# Shaping a minibinder for CheW

The target is the chemotaxis protein CheW from Acetobacteraceae.

Target sequence: MSASRQAQALQLVSVEVVGQSWGIPIAAVREVLGPQSLTPVPLAPPAVAGFLNLRGRIVTVLDLRATLGLGRTEEPERATEIVIEQDGELYSLMIDGVGDALTFPASAMEQPPQIMDARWRGLTDGIIKLDGKLLLVLGLDRMLAAVATAA

Starting binder: MKNNSLFVLVIKNFFKKHGIKVVDLTLDDGDTLTITLEDDDDVRTYVFKGDNIPEDLKDLFEELAQ

In silico complex, binder last:
């Protein structure tokens, strides 16, 4: 086993939100869910869709569309959800669809451009160029901090 | 387990928006949620155990949103 190699692949699951691809670190992904029954919280910020019970665990459900400033998910019953674990807690993200598991060299990730929308730049760990479009790498800690501030 | 998770913040904010003071809120290993509320002169403790905490919370939210 070689400890001298320092380069590592960046492994992501792609998701779609309003026609924009985002990458989520595969190490954080636990499962993908179809439509789920939610417990809404009255007067919660738009990014907080509610809570659900996933096999005895409480999961906070976040509307990624709303988190990005794109309005609320219009048909929550049809929403796909991707469950992530961050800092020992489970969250579910409502998304428009799940794409592929993708692997990139770490050198493929670039800093987001300064002209990117400030909210999105604050949620993005980096960008990866793909065949004429961009994959935006979602900063999970950034996302959770932004939602916590709005709460 | 974390007591300052987003779950806890969202619940605390719900009660705050309804003018209800959260005296204590703990979640033991995701298995037992204990909420102590103060509303005027009345202090009540709710204990939610096990398997359907989100559904049990819904009943409490609906009671207070009425």
């Amino acid at each position: 086993m070689s400890a001298s190699r320092q380069a590592q692949a960046l492994q992501l699951v792609s998701v779609e939100v309003v026609g924009q691809s985002w990458g989520i670190p595969i190490a954080a992904v636990r499962e993908v869910l179809g439509p789920q029954s939610l417990t809404p919280v009255p007067l919660a910020p738009p990014a907080v869709a509610g809570f659900l019970n996933l096999r005895g665990r409480i999961v906070t459900v976040l509307d990624l569309r709303a988190t990005l400033g794109l309005g609320r998910t219009e048909e929550p019953e049809r929403a796909t959800e991707i469950v992530i674990e961050q800092d020992g807690e489970l969250y579910s993200l409502m998304i428009d669809g799940v794409g592929d598991a993708l692997t990139f060299p770490a050198s493929a990730m670039e800093q987001p451009p300064q002209i990117m929308d400030a909210r999105w730049r604050g949620l993005t760990d980096g960008i990866i160029k793909l065949d004429g479009k961009l994959l935006l790498v979602l900063g999970l800690d950034r996302m959770l901090a932004a939602v916590a501030t709005a709460a | 387990m974390k007591n300052n998770s987003l779950f806890v913040l969202v619940i605390k904010n719900f009660f705050k928006k309804h003018g209800i003071k959260v005296v204590d809120l703990t979640l033991d290993d995701g298995d037992t949620l204990t909420i102590t509320l103060e509303d005027d002169d009345d202090v009540r403790t709710y204990v939610f155990k096990g398997d359907n905490i989100p559904e049990d919370l819904k009943d409490l939210f609906e009671e207070l949103a009425q």

All structures and binding outcomes here are computed predictions, untested by experiment.

## 1. Phe14Tyr and Phe61Tyr

Q: Binder residues Phe14 (first helix) and Phe61 (second helix) both rest on target Val41 and Pro42. What happens when each gains a hydroxyl?

A: Predicted binding is reduced, so the starting design remains the baseline. Tyr14 keeps its contacts, but Tyr61 loses Val41, and binder Pro54 loses its backbone hydrogen bond to target Thr39. Hydroxyls may suit this nonpolar patch poorly, though either replacement could be responsible.

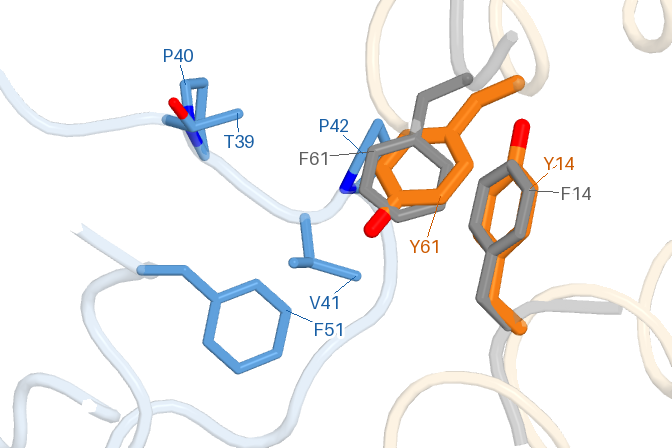
Phe14Tyr and Phe61Tyr near target Val41 and Pro42, with old side chains gray, new ones orange and target residues blue. In every panel, a dashed line is a polar contact in that particular model; the text counts only contacts that most of the models share.

## 2. Val10Ile and Asp41Gly

Q: Binder Val10, in the first helix, touches target Val41, Val48 and Phe51, while binder Asp41, in a loop, has no lasting target contact. How does this pair of replacements fare?

A: Predicted binding is improved, and both enter the baseline. Ile10 keeps the same partners and Gly41 stays clear of the target. Isoleucine's extra carbon may fill the hydrophobic site better, but the two effects cannot be separated.

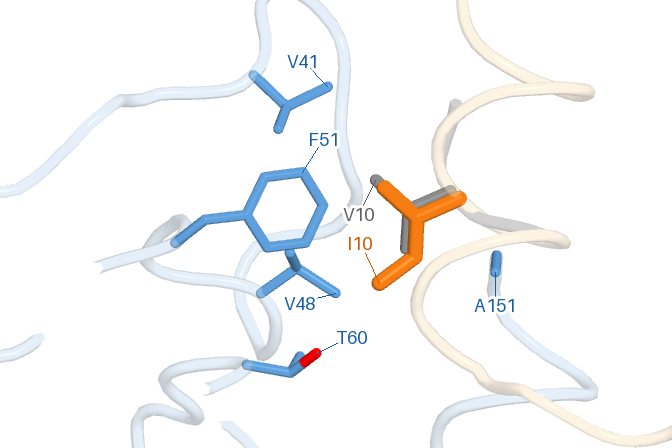
Val10Ile beside target Val41, Val48 and Phe51.

## 3. Leu6Gln

Q: Leu6, early in the binder's first helix, nestles among target Leu62, Tyr91, Val147 and Ala148. What does glutamine do here?

A: It sharply reduces predicted binding and is dropped. No reliable bound arrangement emerges, probably because burying an amide among nonpolar groups costs it its hydrogen bonds to water.

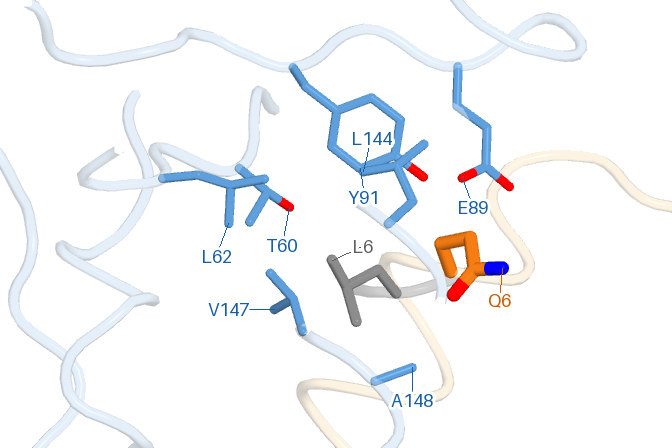
Leu6Gln among target Leu62, Tyr91, Val147 and Ala148.

## 4. Phe7Tyr and Ala65Leu

Q: Binder Phe7 lies against target Phe51 and Ile58, and Ala65, ending the second helix, meets target Pro42. What follows when both grow?

A: Predicted binding is greatly reduced, and the baseline stands. The binder's placement becomes uncertain. A buried hydroxyl or a crowded leucine could be the cause, and this variant alone cannot say which.

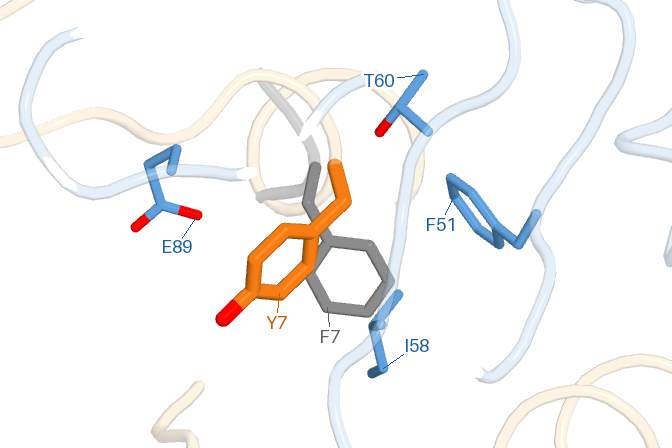
Phe7Tyr near target Phe51 and Ile58.

## 5. Leu6Tyr

Q: How does an aromatic ring compare with binder Leu6 in the pocket formed by target Leu62, Tyr91, Val147 and Ala148?

A: The variant is discarded, with predicted binding much reduced. Again there is no dependable model of the complex. Taken with the glutamine result, this suggests a pocket that needs a nonpolar side chain of moderate size.

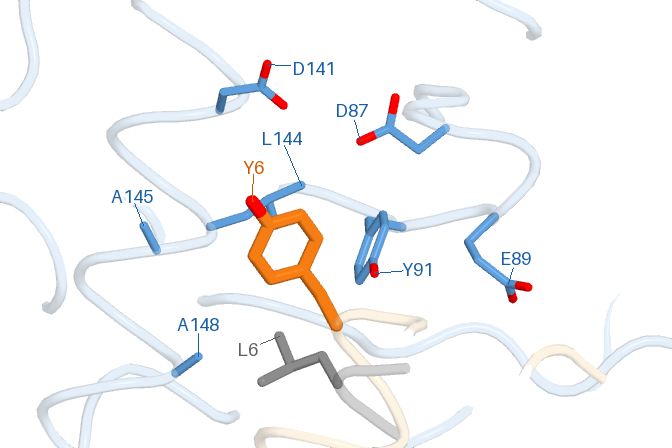
Leu6Tyr near target Tyr91, Leu144 and Ala148.

## 6. Ile10Leu

Q: Binder Ile10 contacts target Val41, Val48 and Phe51. What comes of moving its branch one carbon outward?

A: Predicted binding is reduced, so isoleucine stays. Leu10 misses Val41, and binder neighbours Ile11, Asn13 and Phe14 each lose contact with part of the target. Branching next to the backbone, shared by valine and isoleucine, seems to fit this site better.

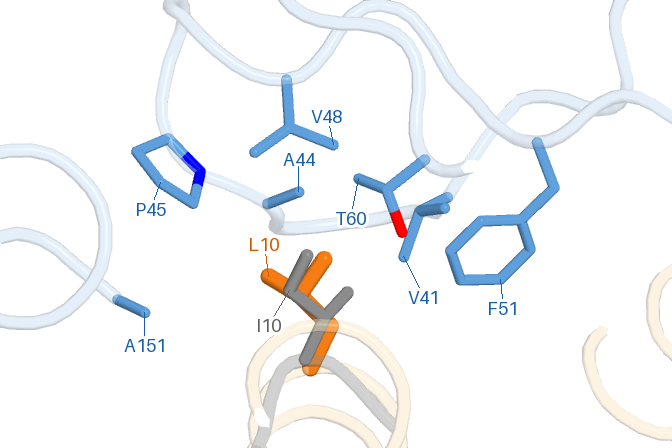
Ile10Leu with target Val41, Val48 and Phe51.

## 7. Ile53Val

Q: Ile53, in the binder's second helix, leans on target Ile58. What is the effect of removing one carbon?

A: Shortening it reduces predicted binding, and the baseline is kept. Val53 still reaches Ile58, but binder Phe61 loses target Phe51 and binder Ala65 loses target Pro42. The smaller residue may let the helix settle differently.

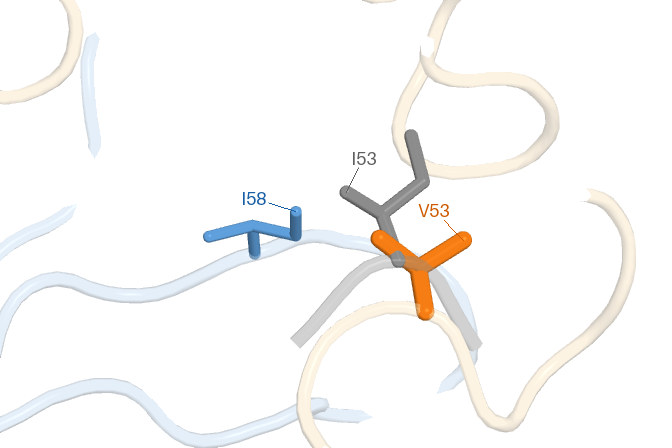
Ile53Val next to target Ile58.

## 8. Pro54Leu

Q: Binder Pro54, in the second helix, covers target Phe51, Leu52 and Asn53, and its backbone hydrogen-bonds to Thr39. How does leucine compare?

A: With predicted binding improved, Leu54 joins the baseline. It keeps the packing and adds target Thr39 and Ile58. Broader nonpolar coverage apparently outweighs the loss of that hydrogen bond and another between binder Asp51 and target Asn53.

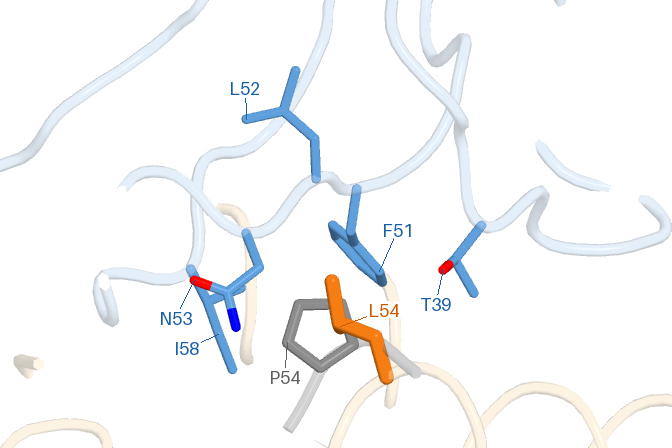
Pro54Leu against target Thr39, Phe51, Leu52, Asn53 and Ile58.

## 9. Ile11Thr

Q: Ile11, in the binder's first helix, touches target Phe51. What does a smaller, more polar residue bring?

A: Predicted binding is improved, and Thr11 is carried forward. It only grazes Phe51, but binder Asn4 gains hydrogen bonds to target Ile58 and Glu89, and binder His18 reaches target Leu43. Less bulk may let the helix seat better at both ends.

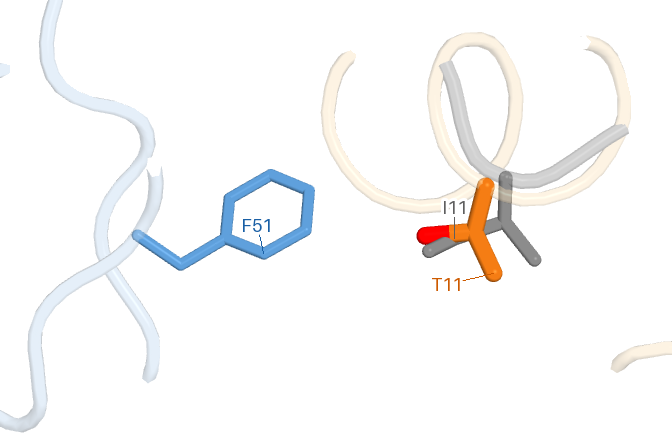
Ile11Thr beside target Phe51.

## 10. Leu9Trp

Q: Binder Leu9 meets Ala148 and Ala151 at the target's C-terminal end. What happens with tryptophan?

A: Predicted binding is heavily reduced, and leucine remains. Trp9 adds target Pro45, but binder Leu6 loses target Ala148, and binder Asn4 and Asn13 lose hydrogen bonds to the target backbone. The large ring may wedge the helix out of position.

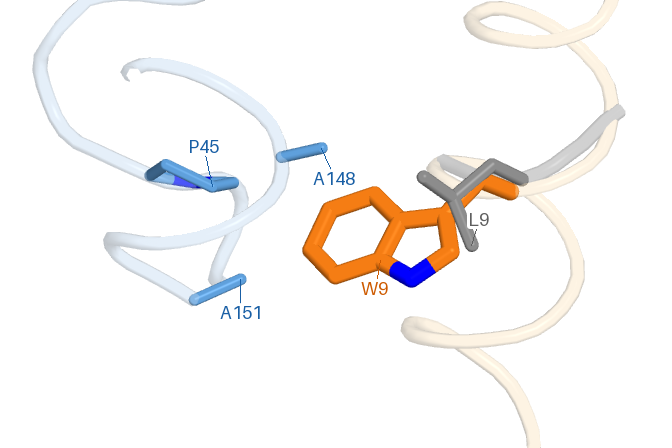
Leu9Trp near target Pro45, Ala148 and Ala151.

## 11. Ala65Leu

Q: Binder Ala65 touches target Pro42. What does leucine do there on its own?

A: Predicted binding is essentially unchanged, and the baseline keeps alanine. Leu65 still meets Pro42, while binder Lys17 and His18 lose their packing against target Leu43. This points to Phe7Tyr as the likelier problem in variant 4, although the baseline has since changed.

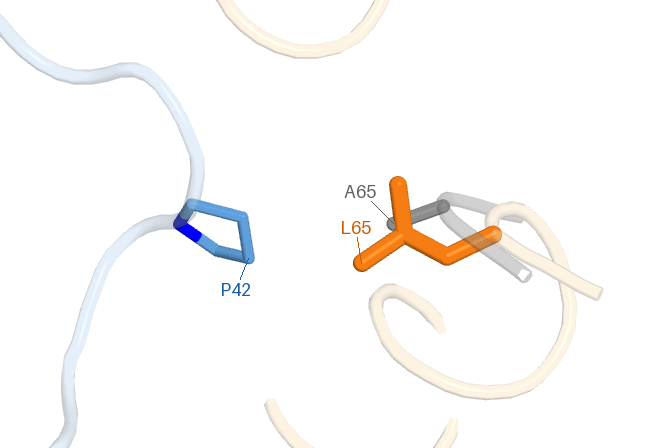
Ala65Leu at target Pro42.

## 12. Lys2Pro and Lys58Ser

Q: Binder Lys2, in the opening loop, brushes target Glu89, and Lys58, in the second helix, rests on target Thr39. What follows from replacing both?

A: The pair leaves predicted binding about the same and is not adopted. Pro2 and Ser58 only skim those same partners. Both lysines probably contribute little, unless the effects cancel.

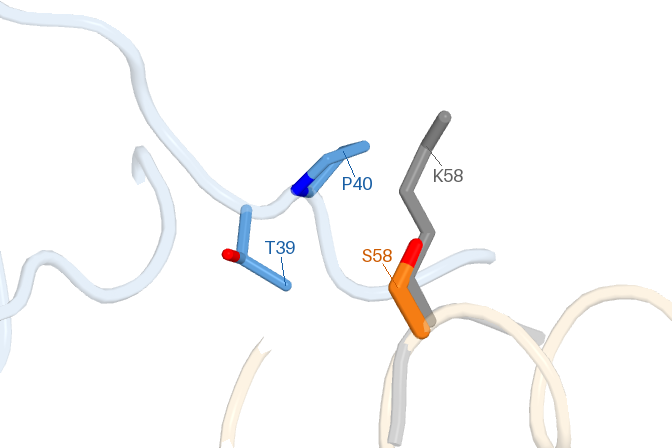
Lys58Ser near target Thr39 and Pro40.

## 13. Asp31Met

Q: Asp31, in the binder's second strand, has no persistent contact with the target. What does methionine do there?

A: Predicted binding is effectively unchanged, so Asp31 stays. Met31 does not engage the target either, which likely explains the indifference.

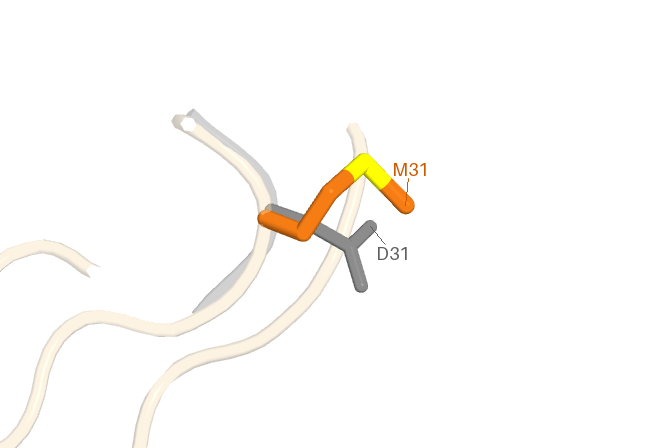
Asp31Met, with no target residue close enough to draw.

## 14. Phe14Gln

Q: Binder Phe14 sits on target Val41 and Pro42. How does an amide compare with its ring?

A: Predicted binding holds roughly level, and the baseline retains Phe14. Gln14 gives up Pro42 but touches target Leu43 and hydrogen-bonds to its backbone. That bond may offset the lost ring packing.

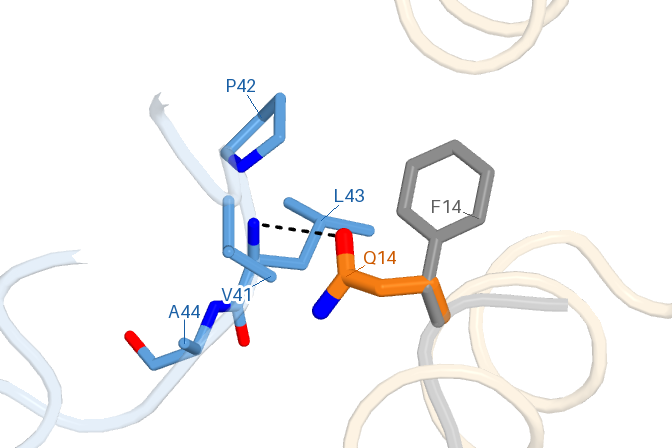
Phe14Gln beside target Val41, Pro42 and Leu43.

## 15. Phe7Leu and Leu54Ile

Q: Binder Phe7 and Leu54 both contact target Phe51 and Ile58, with Leu54 also covering Leu52 and Asn53. What if both change but stay hydrophobic?

A: Predicted binding is severely reduced, and neither replacement is kept. The binder can no longer be placed with confidence. Shape evidently matters here, though the cause could be the missing ring, the shifted branch or both.

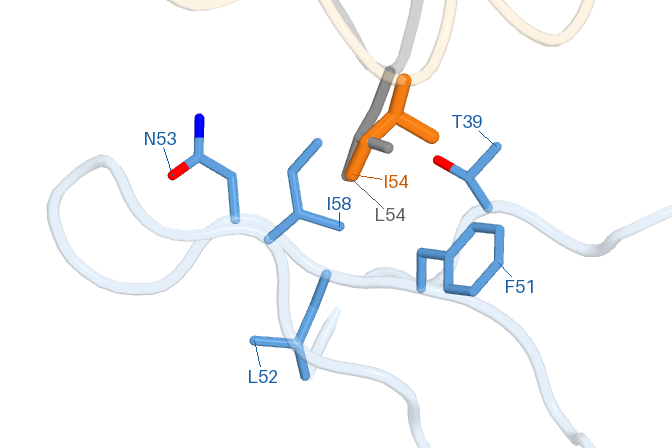
Leu54Ile near target Phe51, Leu52, Asn53 and Ile58.

## 16. Phe14Met

Q: What happens when flexible methionine takes over binder Phe14's place on target Val41 and Pro42?

A: This variant reduces predicted binding and is set aside. Met14 keeps both partners, but binder Ile53, Leu57 and Phe61 lose target Ile58, Phe51 and Val41, respectively. Methionine offers neither a rigid ring nor glutamine's hydrogen bond, which may explain the difference.

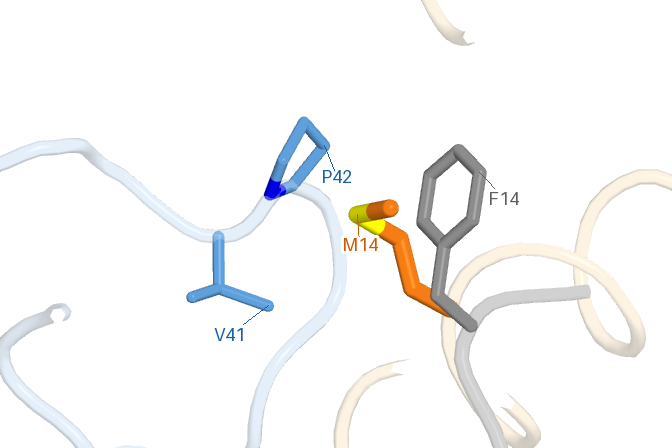
Phe14Met against target Val41 and Pro42.

## 17. His18Arg

Q: His18, at the far end of the binder's first helix, touches target Leu43. How does arginine fare?

A: Predicted binding is improved, and Arg18 enters the baseline. It also lies on Leu43, while binder Phe14 trades target Val41 for Leu43. The longer side chain may cover Leu43 better, but the contacts do not clearly explain the gain.

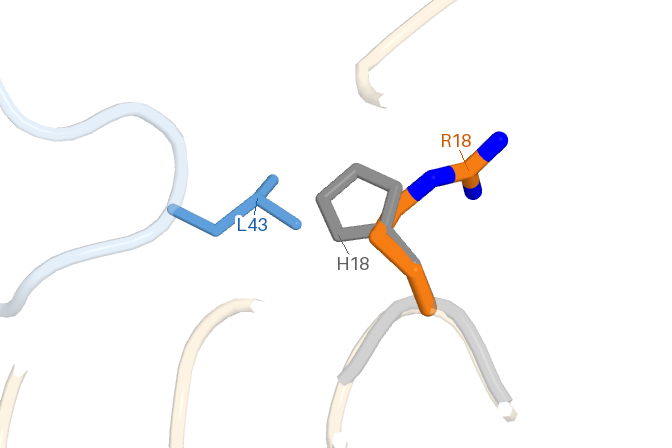
His18Arg beside target Leu43.

## What CheW wants from a binder

The best design carries Val10Ile, Ile11Thr, His18Arg, Asp41Gly and Pro54Leu. Its predicted binding is greatly improved over the start, and its interface is modelled with confidence.

Final binder: MKNNSLFVLITKNFFKKRGIKVVDLTLDDGDTLTITLEDDGDVRTYVFKGDNILEDLKDLFEELAQ

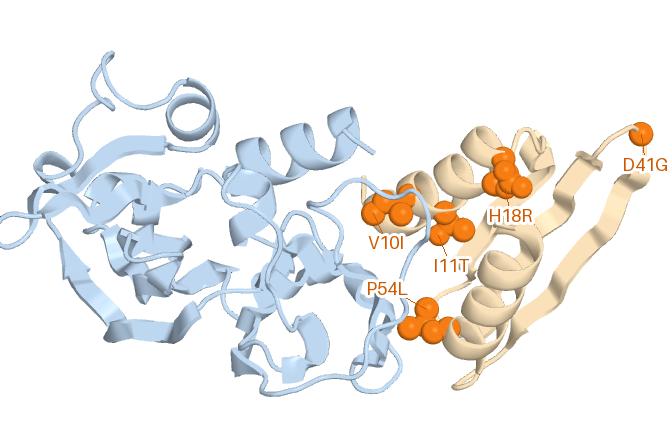
The final complex, with the target pale blue, the binder pale orange and side chains that differ from the start as orange spheres.

The predictions favor two helices presenting closely fitted nonpolar side chains. On the binder's first helix, they favor Leu6 in the pocket around target Leu62 and Tyr91, Leu9 against target Ala148, and Ile10 between target Val41, Val48 and Phe51. Binder Phe7 on target Phe51 and Ile58 looks worth keeping, though it is never replaced alone. On the second helix, they favor Ile53 on target Ile58 and Leu54 across target Phe51 to Asn53, with Phe61 retained on target Val41 and Pro42.

The edges accept polar residues. Binder Asn4 and Ser5 hydrogen-bond to target Glu89, Asn13 to the backbone of target Ala151, and Lys17 to that of target Leu43. Threonine is preferred at binder position 11 and arginine at 18, while phenylalanine and glutamine both serve at 14.

The predictions argue against polar or bulky residues at binder position 6, tryptophan at 9, leucine at 10, methionine at 14 and valine at 53. Added hydroxyls on the interface phenylalanines also look unpromising, although that evidence comes only from paired replacements.